Mutating a helical minibinder against an RNA polymerase sigma factor

The target is an RNA polymerase sigma factor from Eubacteriales, or possibly one domain of it.

Target sequence: MSEKRMGETKERLEQIFRDYYQLIYRVAFSQVKNHADAEDITQEVFLKIIRHDMRYQSMEHERAWIVRVTVNLCRDLLKSKWHKTSVSMEEVSEAQRGSCKNFTEIQDDMMWAVLQLPEKYRNCLYLFYYEDYSIKEIAQSLEMPENTVKTNLKRGRQALKEFLEK

Starting binder sequence: SLSLVRSYERVAERPARRLQRRAEEAGDDGDEEEREALEEIIREDQEIYEELTAHALRQEREREARQ

Predicted complex (target, then binder):
Amino acid sequence: MSEKRMGETKERLEQIFRDYYQLIYRVAFSQVKNHADAEDITQEVFLKIIRHDMRYQSMEHERAWIVRVTVNLCRDLLKSKWHKTSVSMEEVSEAQRGSCKNFTEIQDDMMWAVLQLPEKYRNCLYLFYYEDYSIKEIAQSLEMPENTVKTNLKRGRQALKEFLEK
Amino acid sequence: SLSLVRSYERVAERPARRLQRRAEEAGDDGDEEEREALEEIIREDQEIYEELTAHALRQEREREARQ
Repeated sequence: MSEKRMGETKERLEQIFRDYYQLIYRVAFSQVKNHADAEDITQEVFLKIIRHDMRYQSMEHERAWIVRVTVNLCRDLLKSKWHKTSVSMEEVSEAQRGSCKNFTEIQDDMMWAVLQLPEKYRNCLYLFYYEDYSIKEIAQSLEMPENTVKTNLKRGRQALKEFLEK
Repeated sequence: SLSLVRSYERVAERPARRLQRRAEEAGDDGDEEEREALEEIIREDQEIYEELTAHALRQEREREARQ
């Protein structure tokens, strides 16, 4: 690879990092609810971005793909922890203390409540209200029909109301 | 409780302004389906806020009656 092409590739990757790091991290944190796991997921997402070559995709498809990869990797991590039934004491302690004592990624009481809901409502509500995703982008990101997204938003708001009333 | 209503009020008012801007942008882009969906959600959010407020006020009256 020529030095000029190598420099352009490195510059492109740095731009992707600047554009998407915060989004990936926030979405990962919304799923795994601790800083260490969210950083690990973020790194894995960037490795997949490098291999995917996003130069030929629209901004809308790019955003949806990135969230889809992030959510899927988080699901894999959570399944792995559940099957193993244990996590290193050091990792859990740091992550849990960070999440419990420092809610820097949780902007208000409502966001905290959303994060307590079942995954299908949580993901739709979070992307819609906190990341400004359109219904179409959410459908693409979560691999579900647009009407299902609308239903999950409506049912999710009702579930949120019931959570707040107790 | 009234603290929960205040929490929802902050979330409902702030998202309402953001949703209104998103509905305007969708309309400007010709995405009428998204605009209509956003406008419906804005109405539903207001209804939920009103229900939470009524619930909290009823609970406060019940607490006062027991004293």

All structures here are predictions, and every change in binding is a computational model's estimate rather than a measurement.

The first design carries Q20R and A65R, and the calculation is indifferent to the pair. Binder position 20 lies in the first helix and position 65 in the second, and neither keeps hold of the target before or after mutation. The added positive charges apparently find no partner. The starting binder remains the reference, the best design so far, on which each new design is built and against which it is judged.

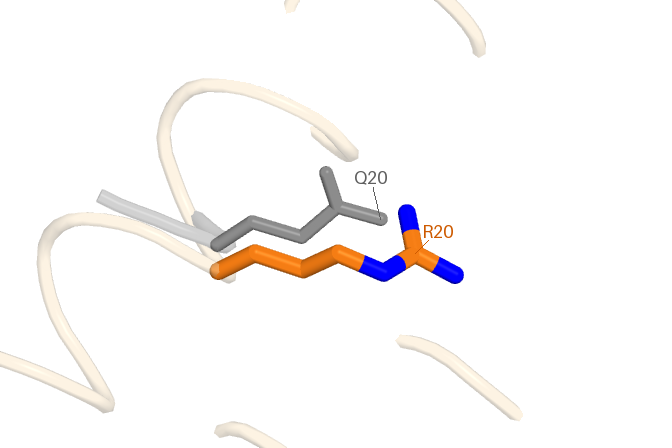
Binder mutation Q20R, with the old side chain gray and the new one orange; target residues, blue in these close-ups, are too distant to appear here. Each close-up shows one of several predicted models, with close polar atoms joined by dashes; the text follows the consensus of the predictions, so the two can differ.

E34Q with E51D, both in the second helix, is disfavored. Binder E34 rests against target S134 and hydrogen-bonds to the backbone of I135, whereas glutamine only grazes them. The shorter D51 still touches target K161 but no longer forms a salt bridge with it, and binder Y8 loses contact with target M110. Each conservative mutation removes a polar interaction, so either could account for the decline.

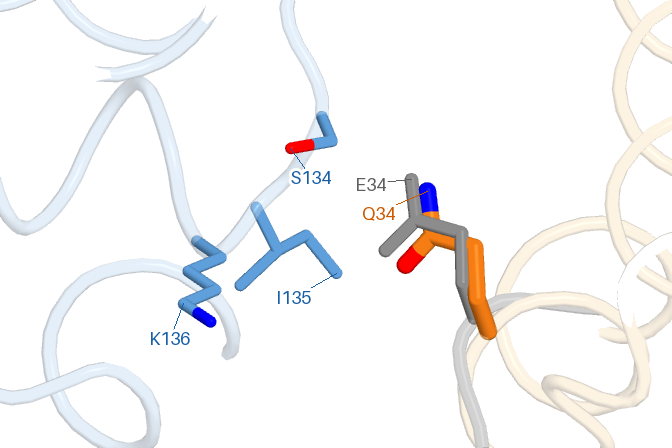
Binder mutation E34Q beside target S134, I135 and K136.

The combination of E44M and L52D is strongly disfavored, and the binder can no longer be placed reliably on the target. In the reference, binder E44 forms a salt bridge with target R157, while binder L52 lies among target K161, L164 and E165. Methionine cannot keep the ion pair, and aspartate would put a negative charge beside a leucine and a glutamate. Both are plausible costs.

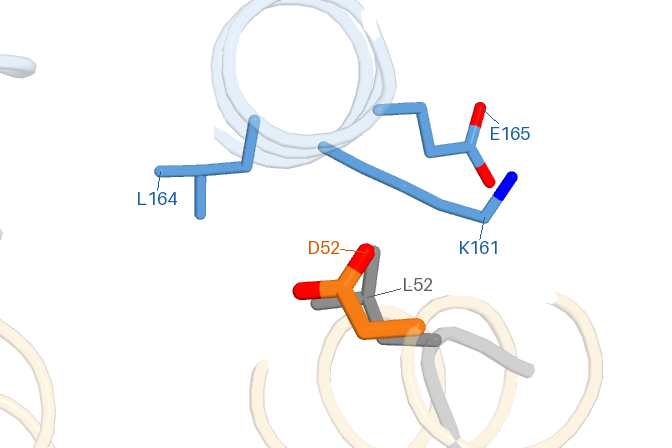
Binder mutation L52D, superimposed beside target K161, L164 and E165.

Pairing R18Q in the first helix with I48K in the second is also heavily disfavored, leaving the bound arrangement uncertain. Binder R18 had formed a salt bridge with target D132, and binder I48 had leaned on target R157 and K161. Such long basic side chains offer hydrocarbon stems that suit isoleucine, but their charged ends would probably repel lysine. This design cannot separate that effect from the loss of the bridge.

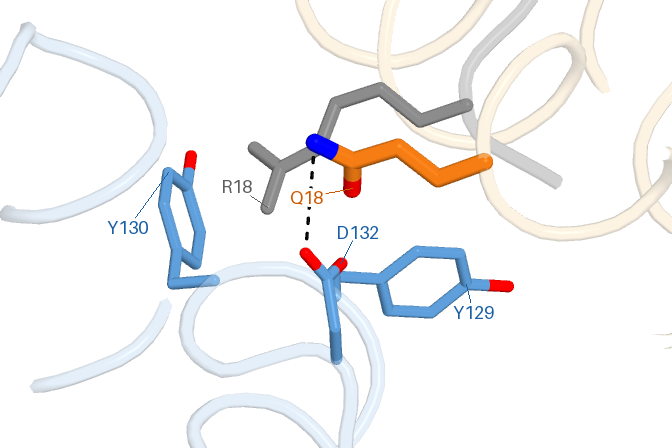
Binder mutation R18Q with target Y129, Y130 and D132.

With S7K and R18L, the calculation shows no clear preference, and the reference stands. Binder S7 only brushes target D109, but lysine reaches it to form a salt bridge. Leucine at 18 gives up the bridge to target D132. Other contacts of the first helix shift, away from target L164 and F128 and toward L160 and Y129. Gains may offset losses here. The R18 bridge is dispensable at least in this setting, which casts suspicion on I48K in the previous design.

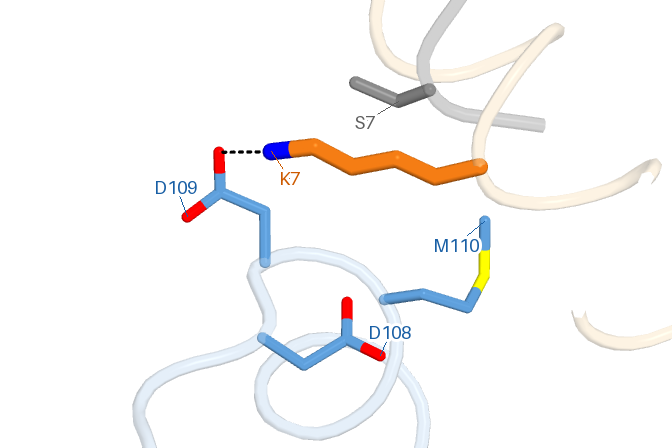
Binder mutation S7K near target D108, D109 and M110.

E33S together with D45T is disfavored by a wide margin, and no dependable complex emerges. In the reference, binder E33 has mixed surroundings, pairing with target K150 while lying near the acidic E146. Binder D45, in the middle of the second helix, hydrogen-bonds to target Y129 and forms a salt bridge with R157. A neutral, branched threonine is unlikely to fill both roles, though E33S may share the blame.

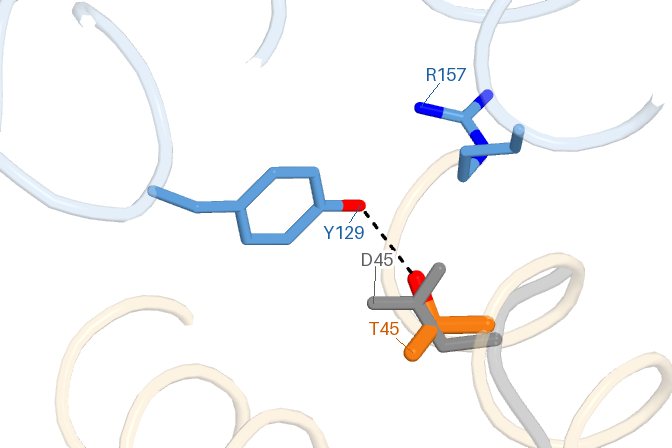
Binder mutation D45T with target Y129 and R157.

The calculation strongly disfavors E44Q with D45W and cannot settle on a bound structure. These mutations neutralize the binder carboxylates that pair with target R157. Tryptophan also brings a bulky ring to the spot where a small aspartate meets target Y129, so crowding may compound the loss of charge.

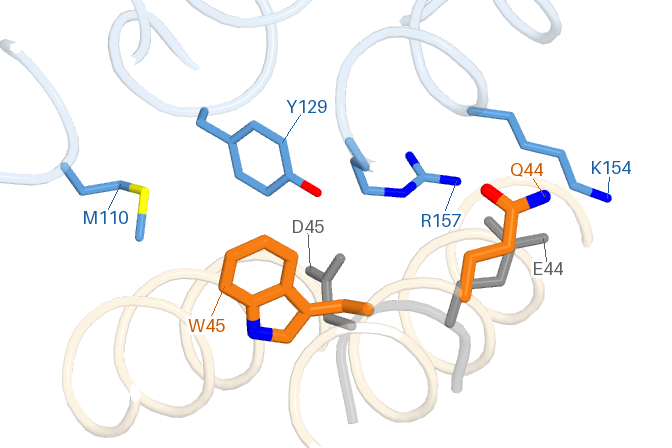
Binder mutations D45W and E44Q, superimposed near target M110, Y129, K154 and R157.

A design with L4A and E44D is neither favored nor disfavored, and is not carried forward. Near the start of the binder's first helix, alanine retains little of leucine's contact with target L164. Aspartate at 44 keeps the salt bridge to target R157 despite its shorter reach. The L4 contact therefore seems to matter little, and position 44 appears to allow some latitude in length.

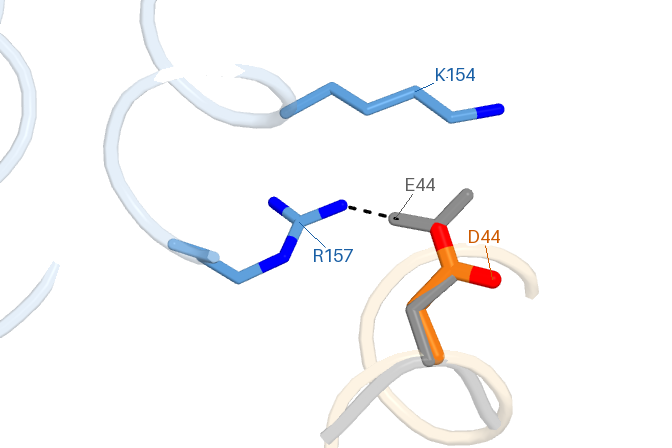
Binder mutation E44D beside target K154 and R157.

D45M combined with L52N is sharply disfavored, with no trustworthy placement of the binder. Methionine removes the carboxylate that engages target Y129 and R157, while asparagine puts a polar amide where leucine lay against target K161, L164 and E165. A polar site thus receives a greasy side chain and a greasy contact a polar one, and either mismatch might suffice.

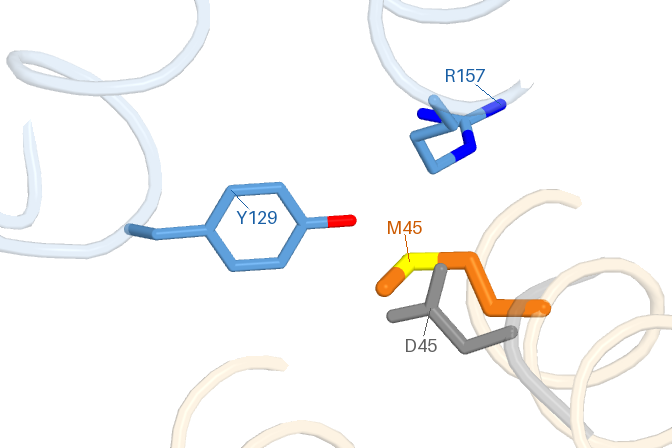
Binder mutation D45M, superimposed next to target Y129 and R157.

The design bearing R22K and E64R is disfavored. Binder R22, in the first helix, forms a salt bridge with target D132 and hydrogen-bonds to the backbones of F128 and Y133. Lysine preserves only the bridge. Binder E34 also loses its hold on target S134 and I135, and new contacts with target Y129 and K154 evidently do not compensate. Since position 64 stays off the interface, the likelier cause is the loss of arginine's broad hydrogen-bonding head.

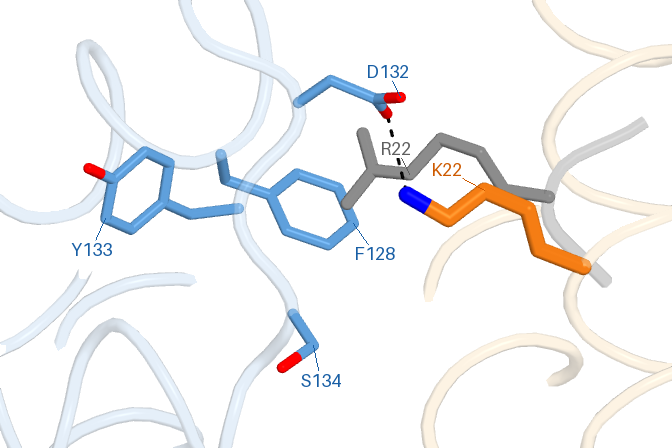
Binder mutation R22K with target F128, D132, Y133 and S134.

E33W and I41Y, which add aromatic rings to the second helix, are together disfavored. Tryptophan lies against target K150 but forfeits the salt bridge to it. Binder I41 had nestled against target F128 and R157. Tyrosine keeps R157, leaves F128, and spreads over I135, K150 and L153, hydrogen-bonding to the K150 backbone. Binder R22 loses its bond to target F128 as well, although the first helix gains contacts elsewhere. A broader footprint may be a poor exchange for the original fit around F128 or the lost ion pair.

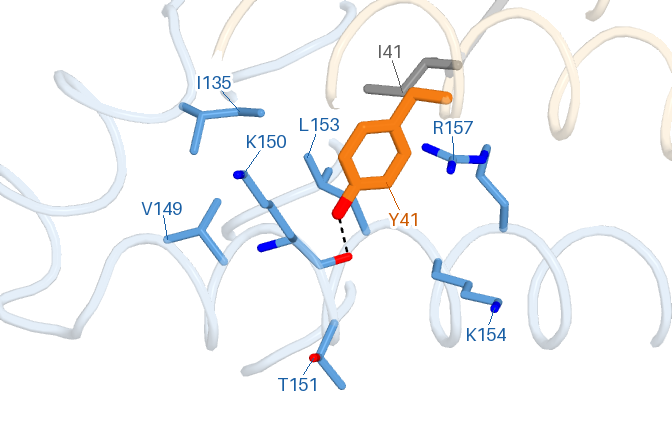
Binder mutation I41Y among target residues including I135, K150, L153 and R157.

L52Y with H55R is strongly disfavored by the calculation, which yields no reliable complex. Binder L52 and H55 lie about a helical turn apart, and both touch target E165 in the reference. Arginine could in principle pair with that glutamate, but no benefit shows. Tyrosine may be too large for leucine's place beside target K161 and L164, although its effect is not isolated.

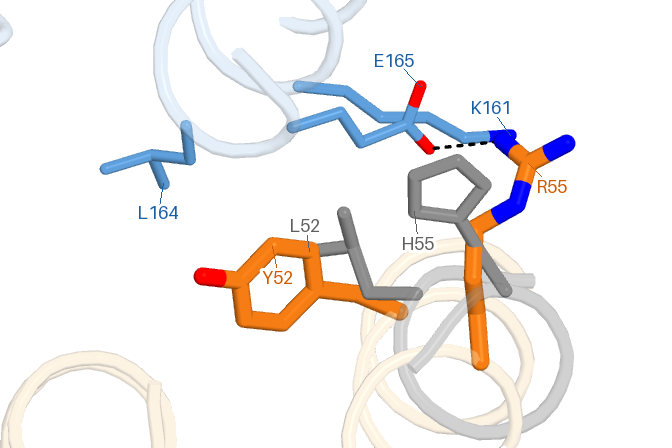
Binder mutations L52Y and H55R with target K161, L164 and E165.

The pair L19H and Q46A is favored, and this design becomes the reference. Binder L19, in the first helix, had touched target F128, whereas histidine makes no lasting contact. Position 46 is away from the target in either form. Elsewhere, binder S7, Y8 and V11 gain packing against target M110, L160 and Y129 respectively, while binder Y8 leaves target L164 and binder R22 loses some of its grip. Alanine's preference for helices might help, as might the reseated first helix, but the contacts at the mutated positions do not explain the gain.

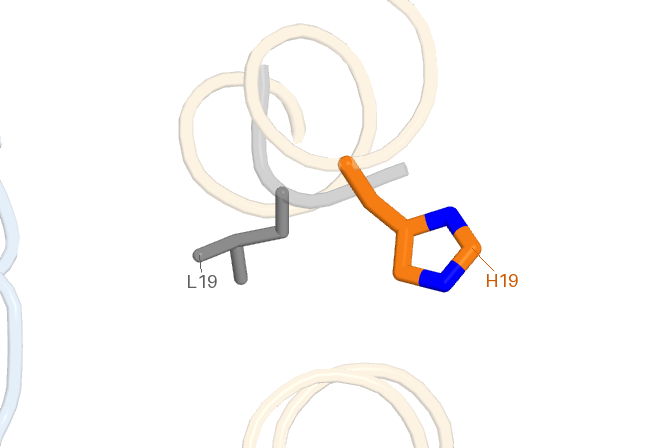
Binder mutation L19H in an overlay, with no target residue near enough to draw.

On this new background, I41A with E44P is heavily disfavored. Alanine loses the packing of binder I41 against target F128 and R157, leaving a backbone hydrogen bond with R157. Proline scarcely reaches that arginine, which binder E44 had both rested on and paired with. Because proline lacks a backbone amide hydrogen, it may also distort the second helix in the middle of the interface.

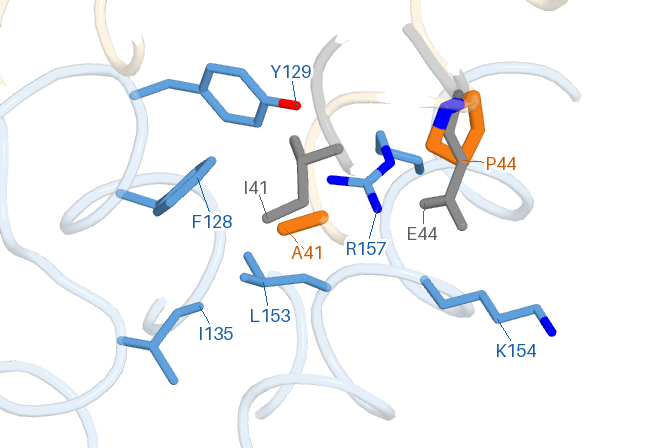
Binder mutations I41A and E44P with target residues including F128, Y129 and R157.

The calculation also strongly disfavors E34K with Q59T. Binder position 59 has no persistent contact before or after, which points to position 34. There, lysine abandons the glutamate's contact with target S134 and its hydrogen bond to the I135 backbone, and brings a positive charge close to target K136. The site appears to want a hydrogen-bond acceptor, preferably a negative one, given the earlier result with glutamine.

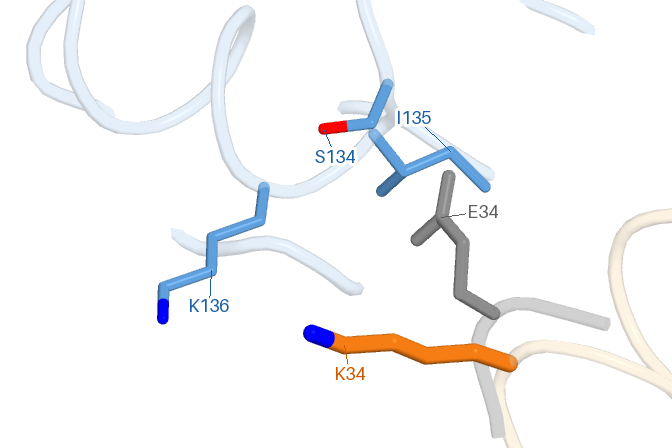
Binder mutation E34K beside target S134, I135 and K136.

When E34K is combined with D45E, the design is again strongly disfavored, and now its bound arrangement is uncertain too. E34K could account for the poor outcome alone. Still, the previous design kept a defined complex, which hints that even one extra methylene at binder position 45 upsets the fit with target Y129 and R157.

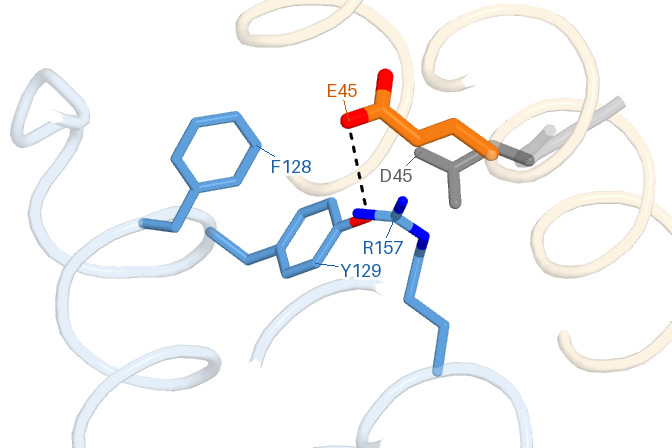
Binder mutation D45E with target F128, Y129 and R157.

R14Q with L52R is disfavored by a large margin, and the model finds no convincing way to seat the binder. In the reference, binder R14 hydrogen-bonds to the backbone of target Y129, which the shorter glutamine may not reach. Arginine at 52 would place a positive charge beside target K161 and L164. Acidic, amide, aromatic and basic replacements for L52 have now all fared badly, always alongside another mutation, suggesting a need for leucine's nonpolar shape.

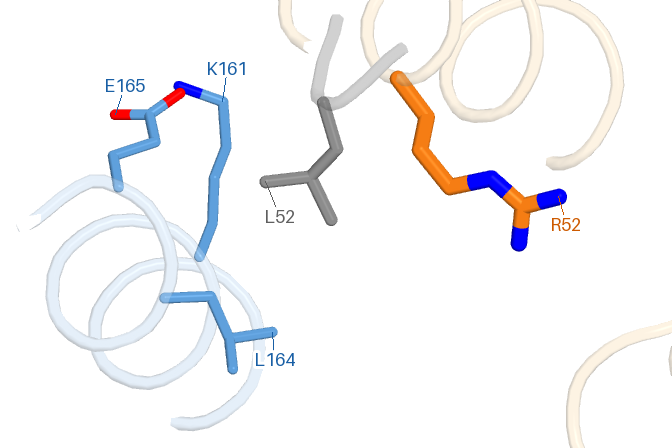
Binder mutation L52R, superimposed beside target K161, L164 and E165.

A design carrying E34A and E51P is sharply disfavored. Neither new side chain holds on to the target, so the contacts of binder E34 with target S134 and I135 vanish along with the salt bridge from binder E51 to target K161. The neighboring binder L52 also slips off K161, consistent with proline disturbing the helix. Both mutations probably contribute.

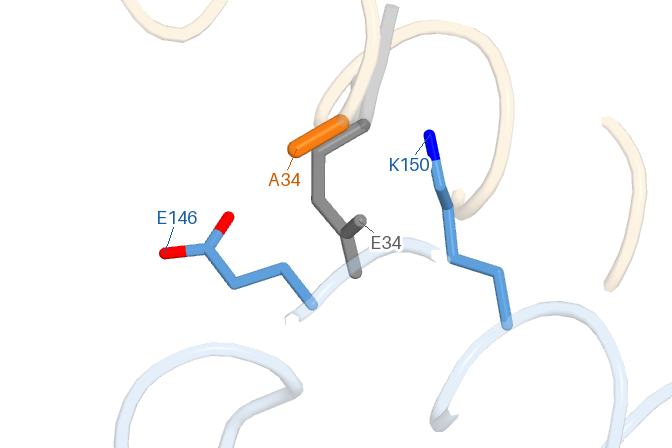
Binder mutation E34A in an overlay with target E146 and K150.

The calculation favors P15A with E44N, and both mutations join the reference. Binder P15 had touched target F128 and Y129. Alanine keeps the Y129 contact and may let the first helix adopt a more regular shape. Asparagine at 44 still rests on target R157, with a hydrogen bond replacing the salt bridge. Binder H19 now settles against target F128 and bonds to its backbone, while binder R14 and R18 give up bonds to the target backbone nearby. Either mutation, or the two together, could be responsible for the improvement.

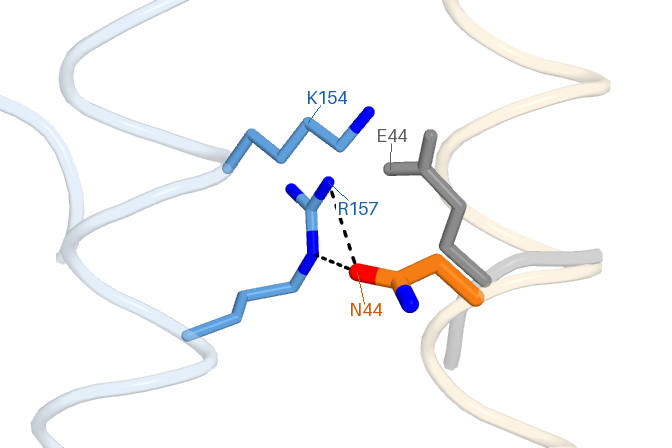
Binder mutation E44N beside target K154 and R157.

This design, carrying P15A, L19H, E44N and Q46A, is the best overall and is strongly favored by the calculation over the starting binder.

Final binder sequence: SLSLVRSYERVAERAARRHQRRAEEAGDDGDEEEREALEEIIRNDAEIYEELTAHALRQEREREARQ

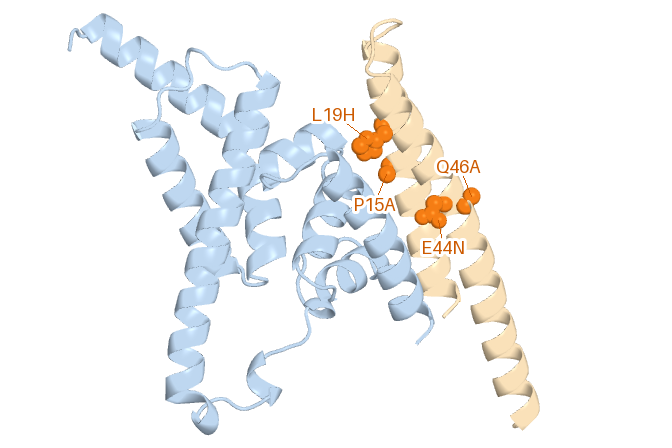
The whole final complex, with the target pale blue, the binder pale orange and side chains that differ from the start shown as orange spheres.

Against this target, the predictions favor a second helix that combines well-placed acids with aliphatic packing, though paired mutations make each assignment an inference. The best-supported binder positions are a glutamate at 34 for the backbone of target I135, a short aspartate at 45 for target Y129, and a leucine at 52 against target K161, L164 and E165. Less direct evidence supports isoleucines at 41 and 48, covering target F128, R157 and K161, and a glutamate at 51 to pair with K161. Binder position 44 can meet target R157 with either an acid or asparagine.

In the first helix, the favored design sets binder Y8, V11 and A15 against the target's hydrophobic surface around M110 and Y129, and binder H19 against target F128. Arginine appears preferable to lysine at 22. Binder positions 4, 7, 18, 20 and 65 tolerate at least some change. The predictions argue against proline in the binding stretch of the second helix, positive charge at 34 or 48, tyrosine or alanine at 41, and changes to the size or polarity of D45 and L52.